Our target was a DUF4399 domain-containing protein from Gammaproteobacteria.

Target sequence: MDKTFKVKFGVEGIALAPAGDQTANTGHHHLLIDVDQLPAENLPIPMDANHLHFGKAQTETEVTLTPGKHTLQLELGDKNHVPFNPVIVSKKITVTVK

Starting nanobody, numbered sequentially along the chain: QVKLQQSGGGLVQPGGSLRLSCAASESISSDADMGWYRQAPGNQRELVATINGGGKAFYADSVKGRFTISRDNAKNTVYLQMNNLEPGDTAVYYCNLYYEAERGENLFYWGQGTQVTVSS

Backbone model:
Amino acid sequence: MDKTFKVKFGVEGIALAPAGDQTANTGHHHLLIDVDQLPAENLPIPMDANHLHFGKAQTETEVTLTPGKHTLQLELGDKNHVPFNPVIVSKKITVTVK
Amino acid sequence: QVKLQQSGGGLVQPGGSLRLSCAASESISSDADMGWYRQAPGNQRELVATINGGGKAFYADSVKGRFTISRDNAKNTVYLQMNNLEPGDTAVYYCNLYYEAERGENLFYWGQGTQVTVSS
């Protein structure tokens, strides 16, 4: 049975701003679901169901996961959804849904 | 529901060119991101090129200088011009449309896929 979780996002050292905002040194969160390798650093983070974009500078979301083992990890992207250099990521956590 | 209809593709010799097209069934926000991904057998789907609402394009290193992405917002269409094709470009190519709805929902749409085969 699917299960819905609230996920809260946190970041230090970089201010949040919506996608497209030109303010220097700002970004927005991306939630990587079941992603083994981080996306390429010179491209926008992929735009699919495994890479959720929070381009309105959201600091939380609800995530619905199917039964089984899943991984979650946050990555910060700049105004163009491109990862920072060096990358700014959370640790990868594992969630198991019965 | 937005439907993406791809056209183009096919078999081409190394060094040849192809142009892929992807038309959306509905008018799309000018802020939407559009792009092209590809997947070869046994590999994960990889990003090839994207173009954002402001017209800024990004390319995978493997295709820089050879591929050009463009969009025609009046026709709700994104294009991929592929020049100097190599056998390593052989894959199924998927167009993608992404935008974040007003309430923050991630909305993803995928075309049906088109085979590109570069055969020596």

All the structures and outcomes here are computed predictions, and none has been tested at the bench.

We begin with the starting nanobody as the reference and two replacements, F to L at position 58 and F to W at position 108. In CDR2, F58 lay against the target's P44, N80 and V82, while F108 in CDR3 met its M47, D48 and L52. The pair was computed to be unfavorable. The mutant had no reliable placement on the target, so we cannot tell whether the smaller side chain or the larger one was responsible.

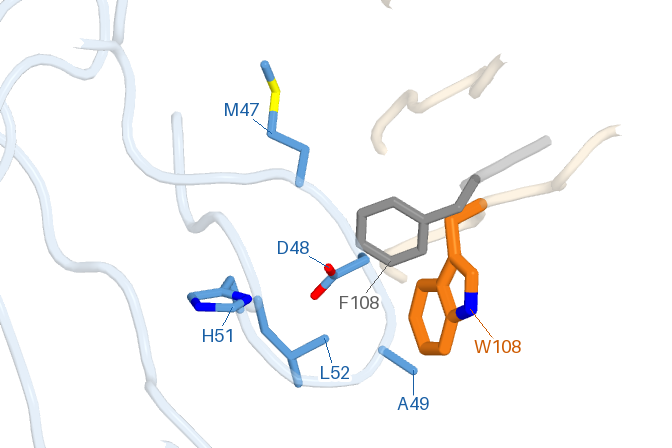
F to W at binder position 108 near target M47, D48 and L52, with the old side chain gray, the new one orange and the target's residues blue. Each close-up shows one of several predicted models, with close polar atoms joined by dashes; the text counts only contacts that most of the models share.

The next mutant combined T to F at position 50 with F to S at position 58, both in CDR2. T50 only grazed the target's P44, which F58 also touched. The calculation disfavored this mutant and left its position uncertain. Serine offers little nonpolar surface, and a ring at 50 may have been a poor substitute for one at 58.

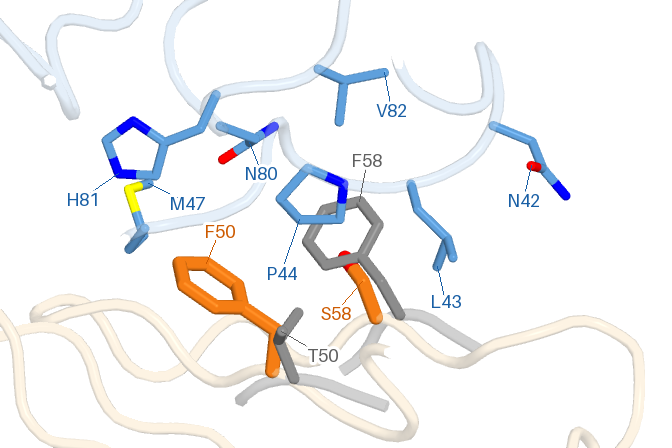
T to F at binder position 50 and F to S at 58, with target P44, N80 and V82.

In CDR3 came Y to I at position 98 and G to L at position 104. Y98 rested on the target's M47 and H53, and G104 just brushed its K56 and Q58. These replacements were predicted to be harmful. No dependable complex emerged. Losing the flat ring may have mattered, as may losing glycine's backbone freedom.

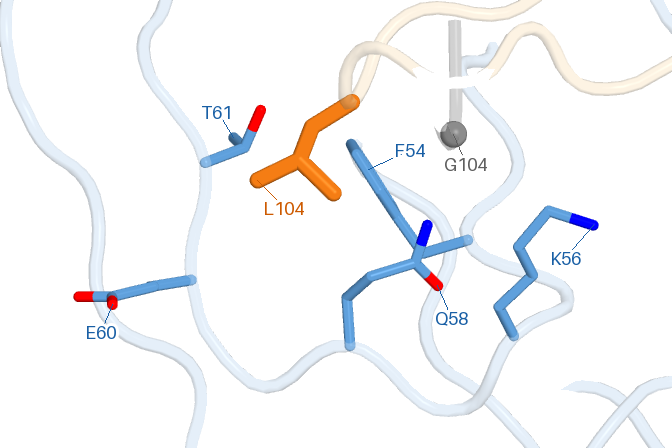
G to L at binder position 104, overlaid on the earlier design's pose, with target K56 and Q58.

Then came a single replacement, E to K at position 100. This CDR3 glutamate lay along the target's F54, G55 and K56, hydrogen bonding to the G55 backbone and to Q58. The modelled interface deteriorated. There were no trustworthy contacts to inspect, but placing a positive charge beside the target's K56 was a plausible cause.

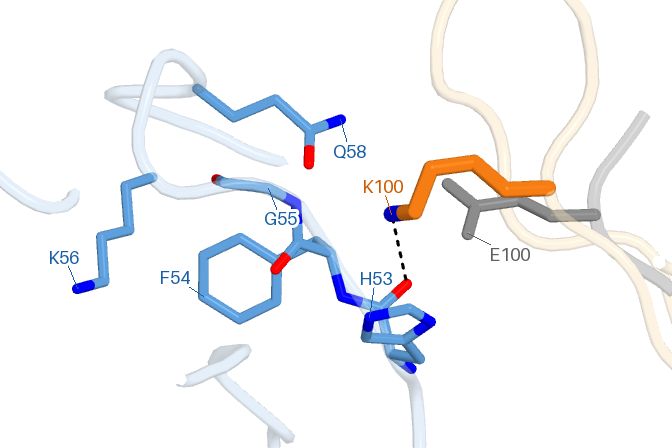
E to K at binder position 100, with target F54, G55, K56 and Q58.

Another CDR3 mutant paired N to R at position 96 with E to Q at position 100. N96 hydrogen bonded to the backbone of target M47, and E100 had the contacts just described. This was disfavored by the calculation, and the nanobody could not be placed with confidence. Arginine may have been too long for that backbone contact, though the effect of neutralizing E100 cannot be separated out.

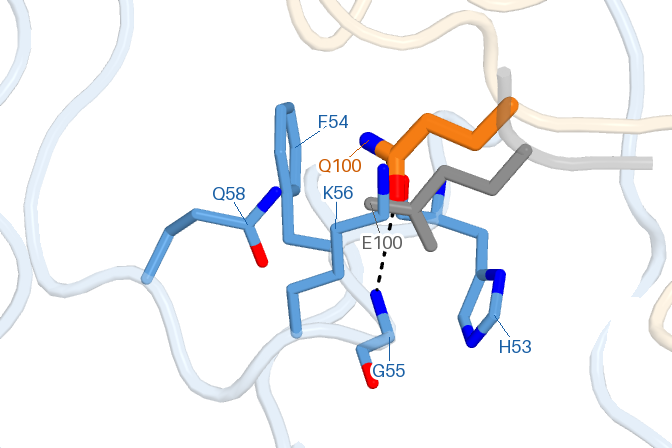
E to Q at binder position 100, with target G55, K56 and Q58.

Next were N to V at position 52 and Y to F at position 98. N52, in CDR2, scarcely reached the target's N80, while Y98 sat on its M47 and H53. The modelled interface improved, and this mutant became the reference. V52 now made firmer contact with N80, and F98 kept the tyrosine's partners. The hydroxyl therefore seemed dispensable, although either replacement could have supplied the gain.

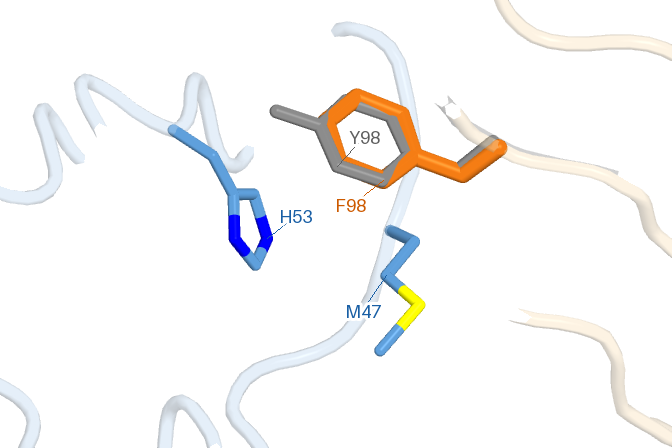
Y to F at binder position 98, with target M47 and H53.

On that background came N to I at position 96 and F to P at position 108. N96 made its hydrogen bond to the target's M47 backbone, and F108 covered M47, D48, A49 and L52. The result was computed to be strongly unfavorable, with no credible binding arrangement. An isoleucine side chain cannot hydrogen bond, and proline restricts the backbone, so either might have unsettled CDR3.

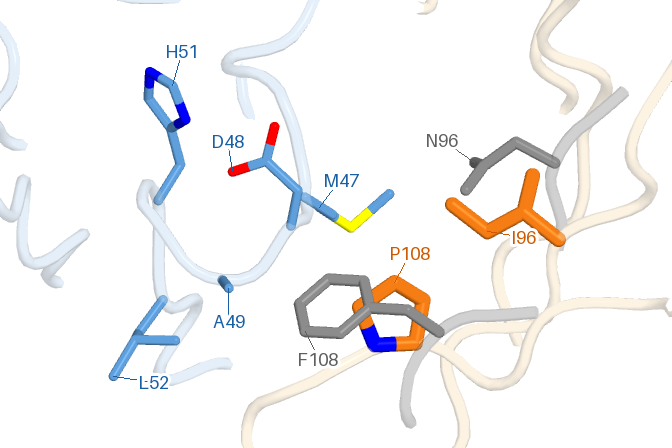
N to I at binder position 96 and F to P at 108, with target M47, D48, A49 and L52.

Back in CDR2, a mutant carried T to I at position 50 and F to L at position 58. Both old residues touched the target's P44, and F58 also reached its N80 and V82. The calculation disfavored the pair. L58 kept only P44, and I50 merely skimmed P44 and M47. Elsewhere, binder V52 gained target H81, binder L47 moved from target L43 to P44, and binder Y37 lost its hydrogen bond to the target's M47 backbone. This suggested that the nanobody had shifted, perhaps because leucine covered less of the patch than the ring had.

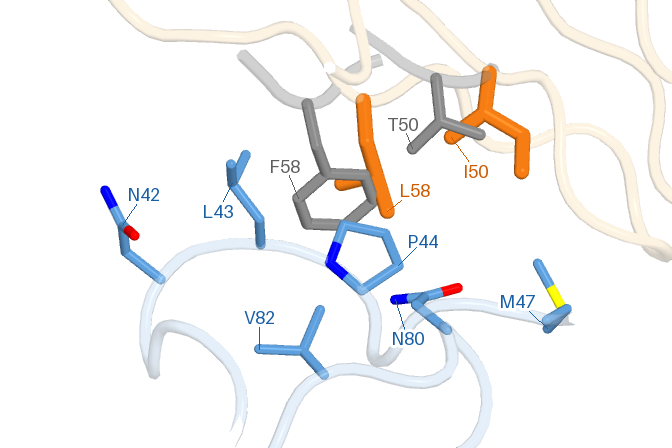
T to I at binder position 50 and F to L at 58, with target P44, M47, N80 and V82.

E to K at position 100 was then tried in the current reference, where the glutamate still lay beside target K56 and hydrogen bonded to G55 and Q58. Here it was predicted to be very harmful. The placement was again unreliable, and repulsion between the two lysines remained a reasonable guess.

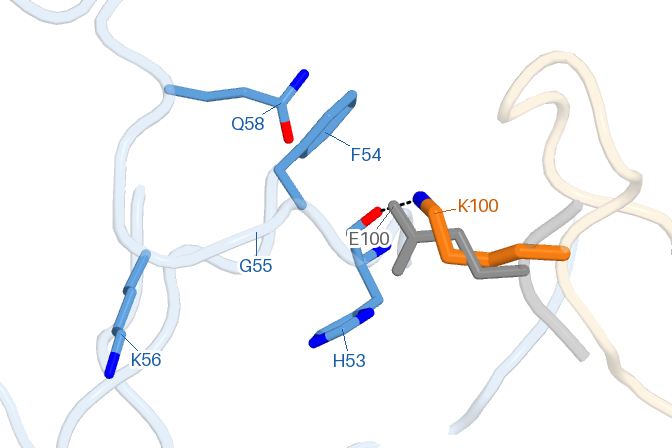
E to K at binder position 100, with target H53, G55, K56 and Q58.

The following mutant joined D to W at position 33, in CDR1, with E to I at position 100. D33 touched the target's M47 and hydrogen bonded to its H81, while E100 lay along F54, G55 and K56 and bonded to G55 and Q58. This combination was computed to be favorable and took over as the reference. W33 spread across the target's P44, M47, N80 and H81, whereas I100 touched only K56. The hydrogen bonds of both old side chains disappeared, binder N106 and F108 lost target L52, and F108 also lost M47. The broad tryptophan ring may have outweighed those losses, and isoleucine could suit the hydrocarbon part of K56, but neither replacement was tested alone.

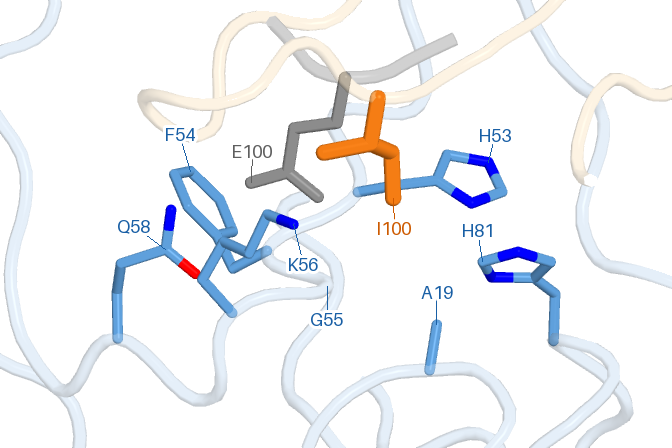
E to I at binder position 100, with target F54, G55, K56 and Q58.

From there came W to S at position 33 and F to T at position 58. The two rings shared the target's P44 and N80, with W33 extending to M47 and H81, and F58 to V82. The modelled interface deteriorated sharply, leaving no well-defined complex. Two small polar side chains probably left too much of this surface uncovered.

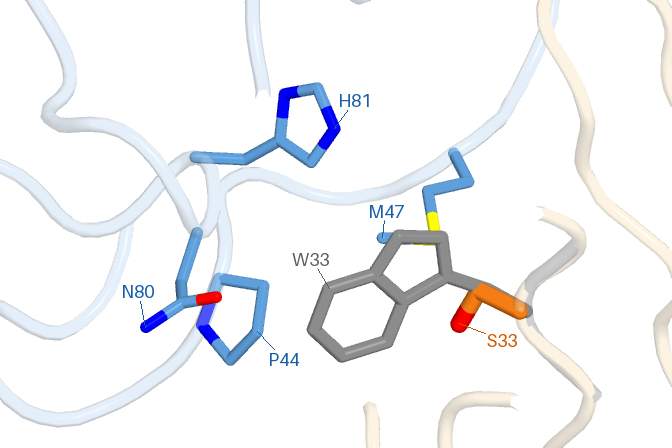
W to S at binder position 33, overlaid on the earlier design's pose, with target P44, M47, N80 and H81.

F to R at position 58 changed just the residue lying over the target's P44, N80 and V82. It was predicted to be harmful. Arginine still reached P44 and V82 but lost N80. A flexible, charged chain seemed to fit here less well than a rigid ring, in keeping with the other mutants lacking F58.

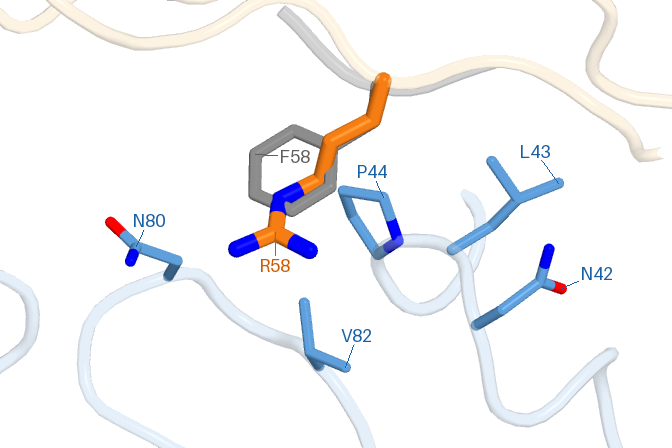
F to R at binder position 58, with target P44, N80 and V82.

Another lone replacement was F to I at position 98, where the ring rested against the target's M47 and H53. The calculation strongly disfavored it and gave no convincing placement. Since both tyrosine and phenylalanine had been accommodated, the likely need was for a flat aromatic face against the methionine and histidine, with hydrophobicity alone being insufficient.

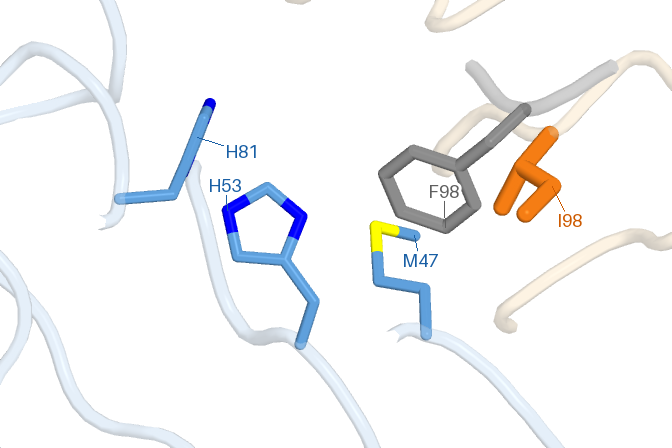
F to I at binder position 98, with target M47 and H53.

We turn to T to S at position 50 together with I to R at position 100. T50 contacted the target's P44, and I100 its K56. This mutant was computed to be highly unfavorable, and its contacts could not be established. Arginine, like lysine, would bring positive charge near K56, though the methyl group lost at 50 may also have counted.

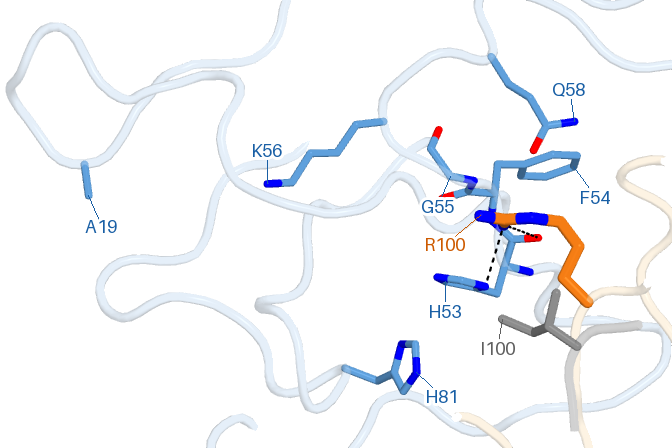
I to R at binder position 100, with target G55, K56 and Q58.

Within CDR3, I to V at position 100 was paired with N to K at position 106. I100 leaned on the target's K56, while N106 lay against its H53 and hydrogen bonded to that residue's backbone. The pair was predicted to be severely harmful, and the nanobody found no clear seat. Lysine may have disrupted the backbone contact, or valine may have been too short to reach K56.

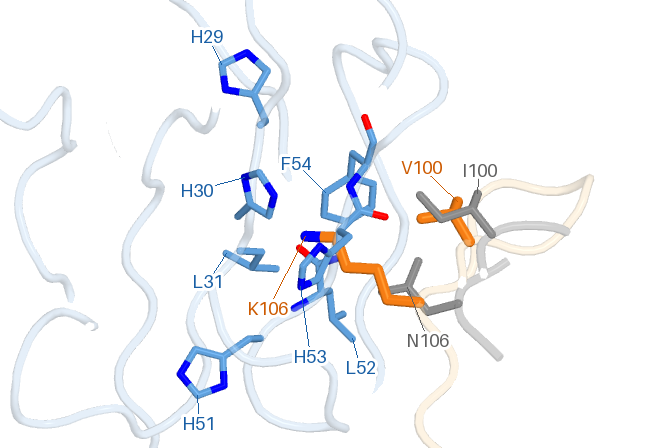
I to V at binder position 100 and N to K at 106, overlaid on the earlier design's pose, with target H51, L52, H53 and F54.

Then came F to I at position 108. By now this ring touched only the target's D48 and A49. The replacement was favored by the calculation, and the mutant became the reference. I108 kept D48 and let go of A49, so the contacts alone do not explain the gain. A compact nonpolar side chain may simply have fitted better in this background.

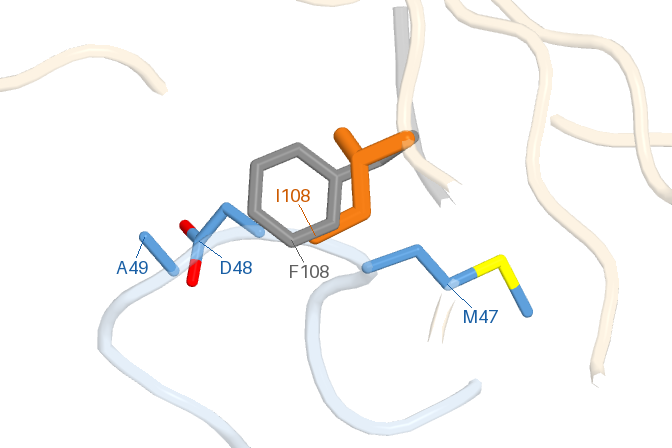
F to I at binder position 108, with target M47, D48 and A49.

That mutant was the best overall, carrying W33, V52, F98, I100 and I108. Its modelled interface was much improved over the start, although the prediction was only moderately confident.

Final sequence: QVKLQQSGGGLVQPGGSLRLSCAASESISSDAWMGWYRQAPGNQRELVATIVGGGKAFYADSVKGRFTISRDNAKNTVYLQMNNLEPGDTAVYYCNLFYIAERGENLIYWGQGTQVTVSS

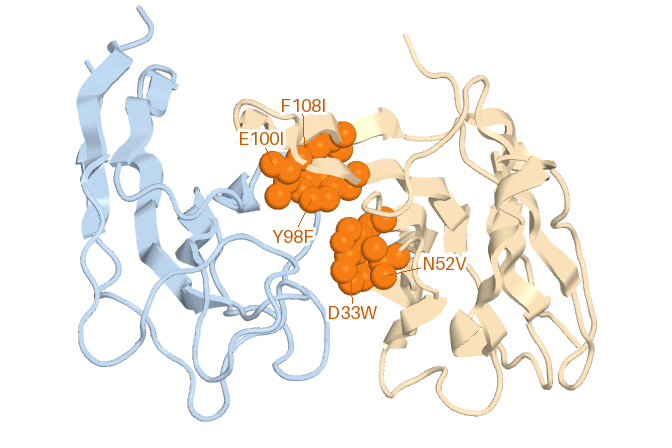
The final complex, with the target pale blue, the binder pale orange and the side chains that differ from the start as orange spheres.

So what does this target want? The predictions favored aromatic rings around its P44, M47, H53 and N80 to V82, supplied by binder W33, F58 and F98, with the clearest evidence at 58 and 98. They also favored isoleucine at 108 against target D48. Isoleucine at 100, against target K56, and valine at 52 were each favored only as part of a pair.

The best model kept hydrogen bonds from binder Y37 and N96 to the target's M47 backbone, from N106 to its H53 backbone, and from D61 to its N42. Binder L47, T50 and W110 rested on target L43, P44 and D48, respectively. Of these supporting residues, T50, N96 and N106 were replaced only in double mutants, all disfavored, and the others were never varied.

Above all, the predictions argued against positive charge at binder position 100 and against giving up the ring at 58 or 98.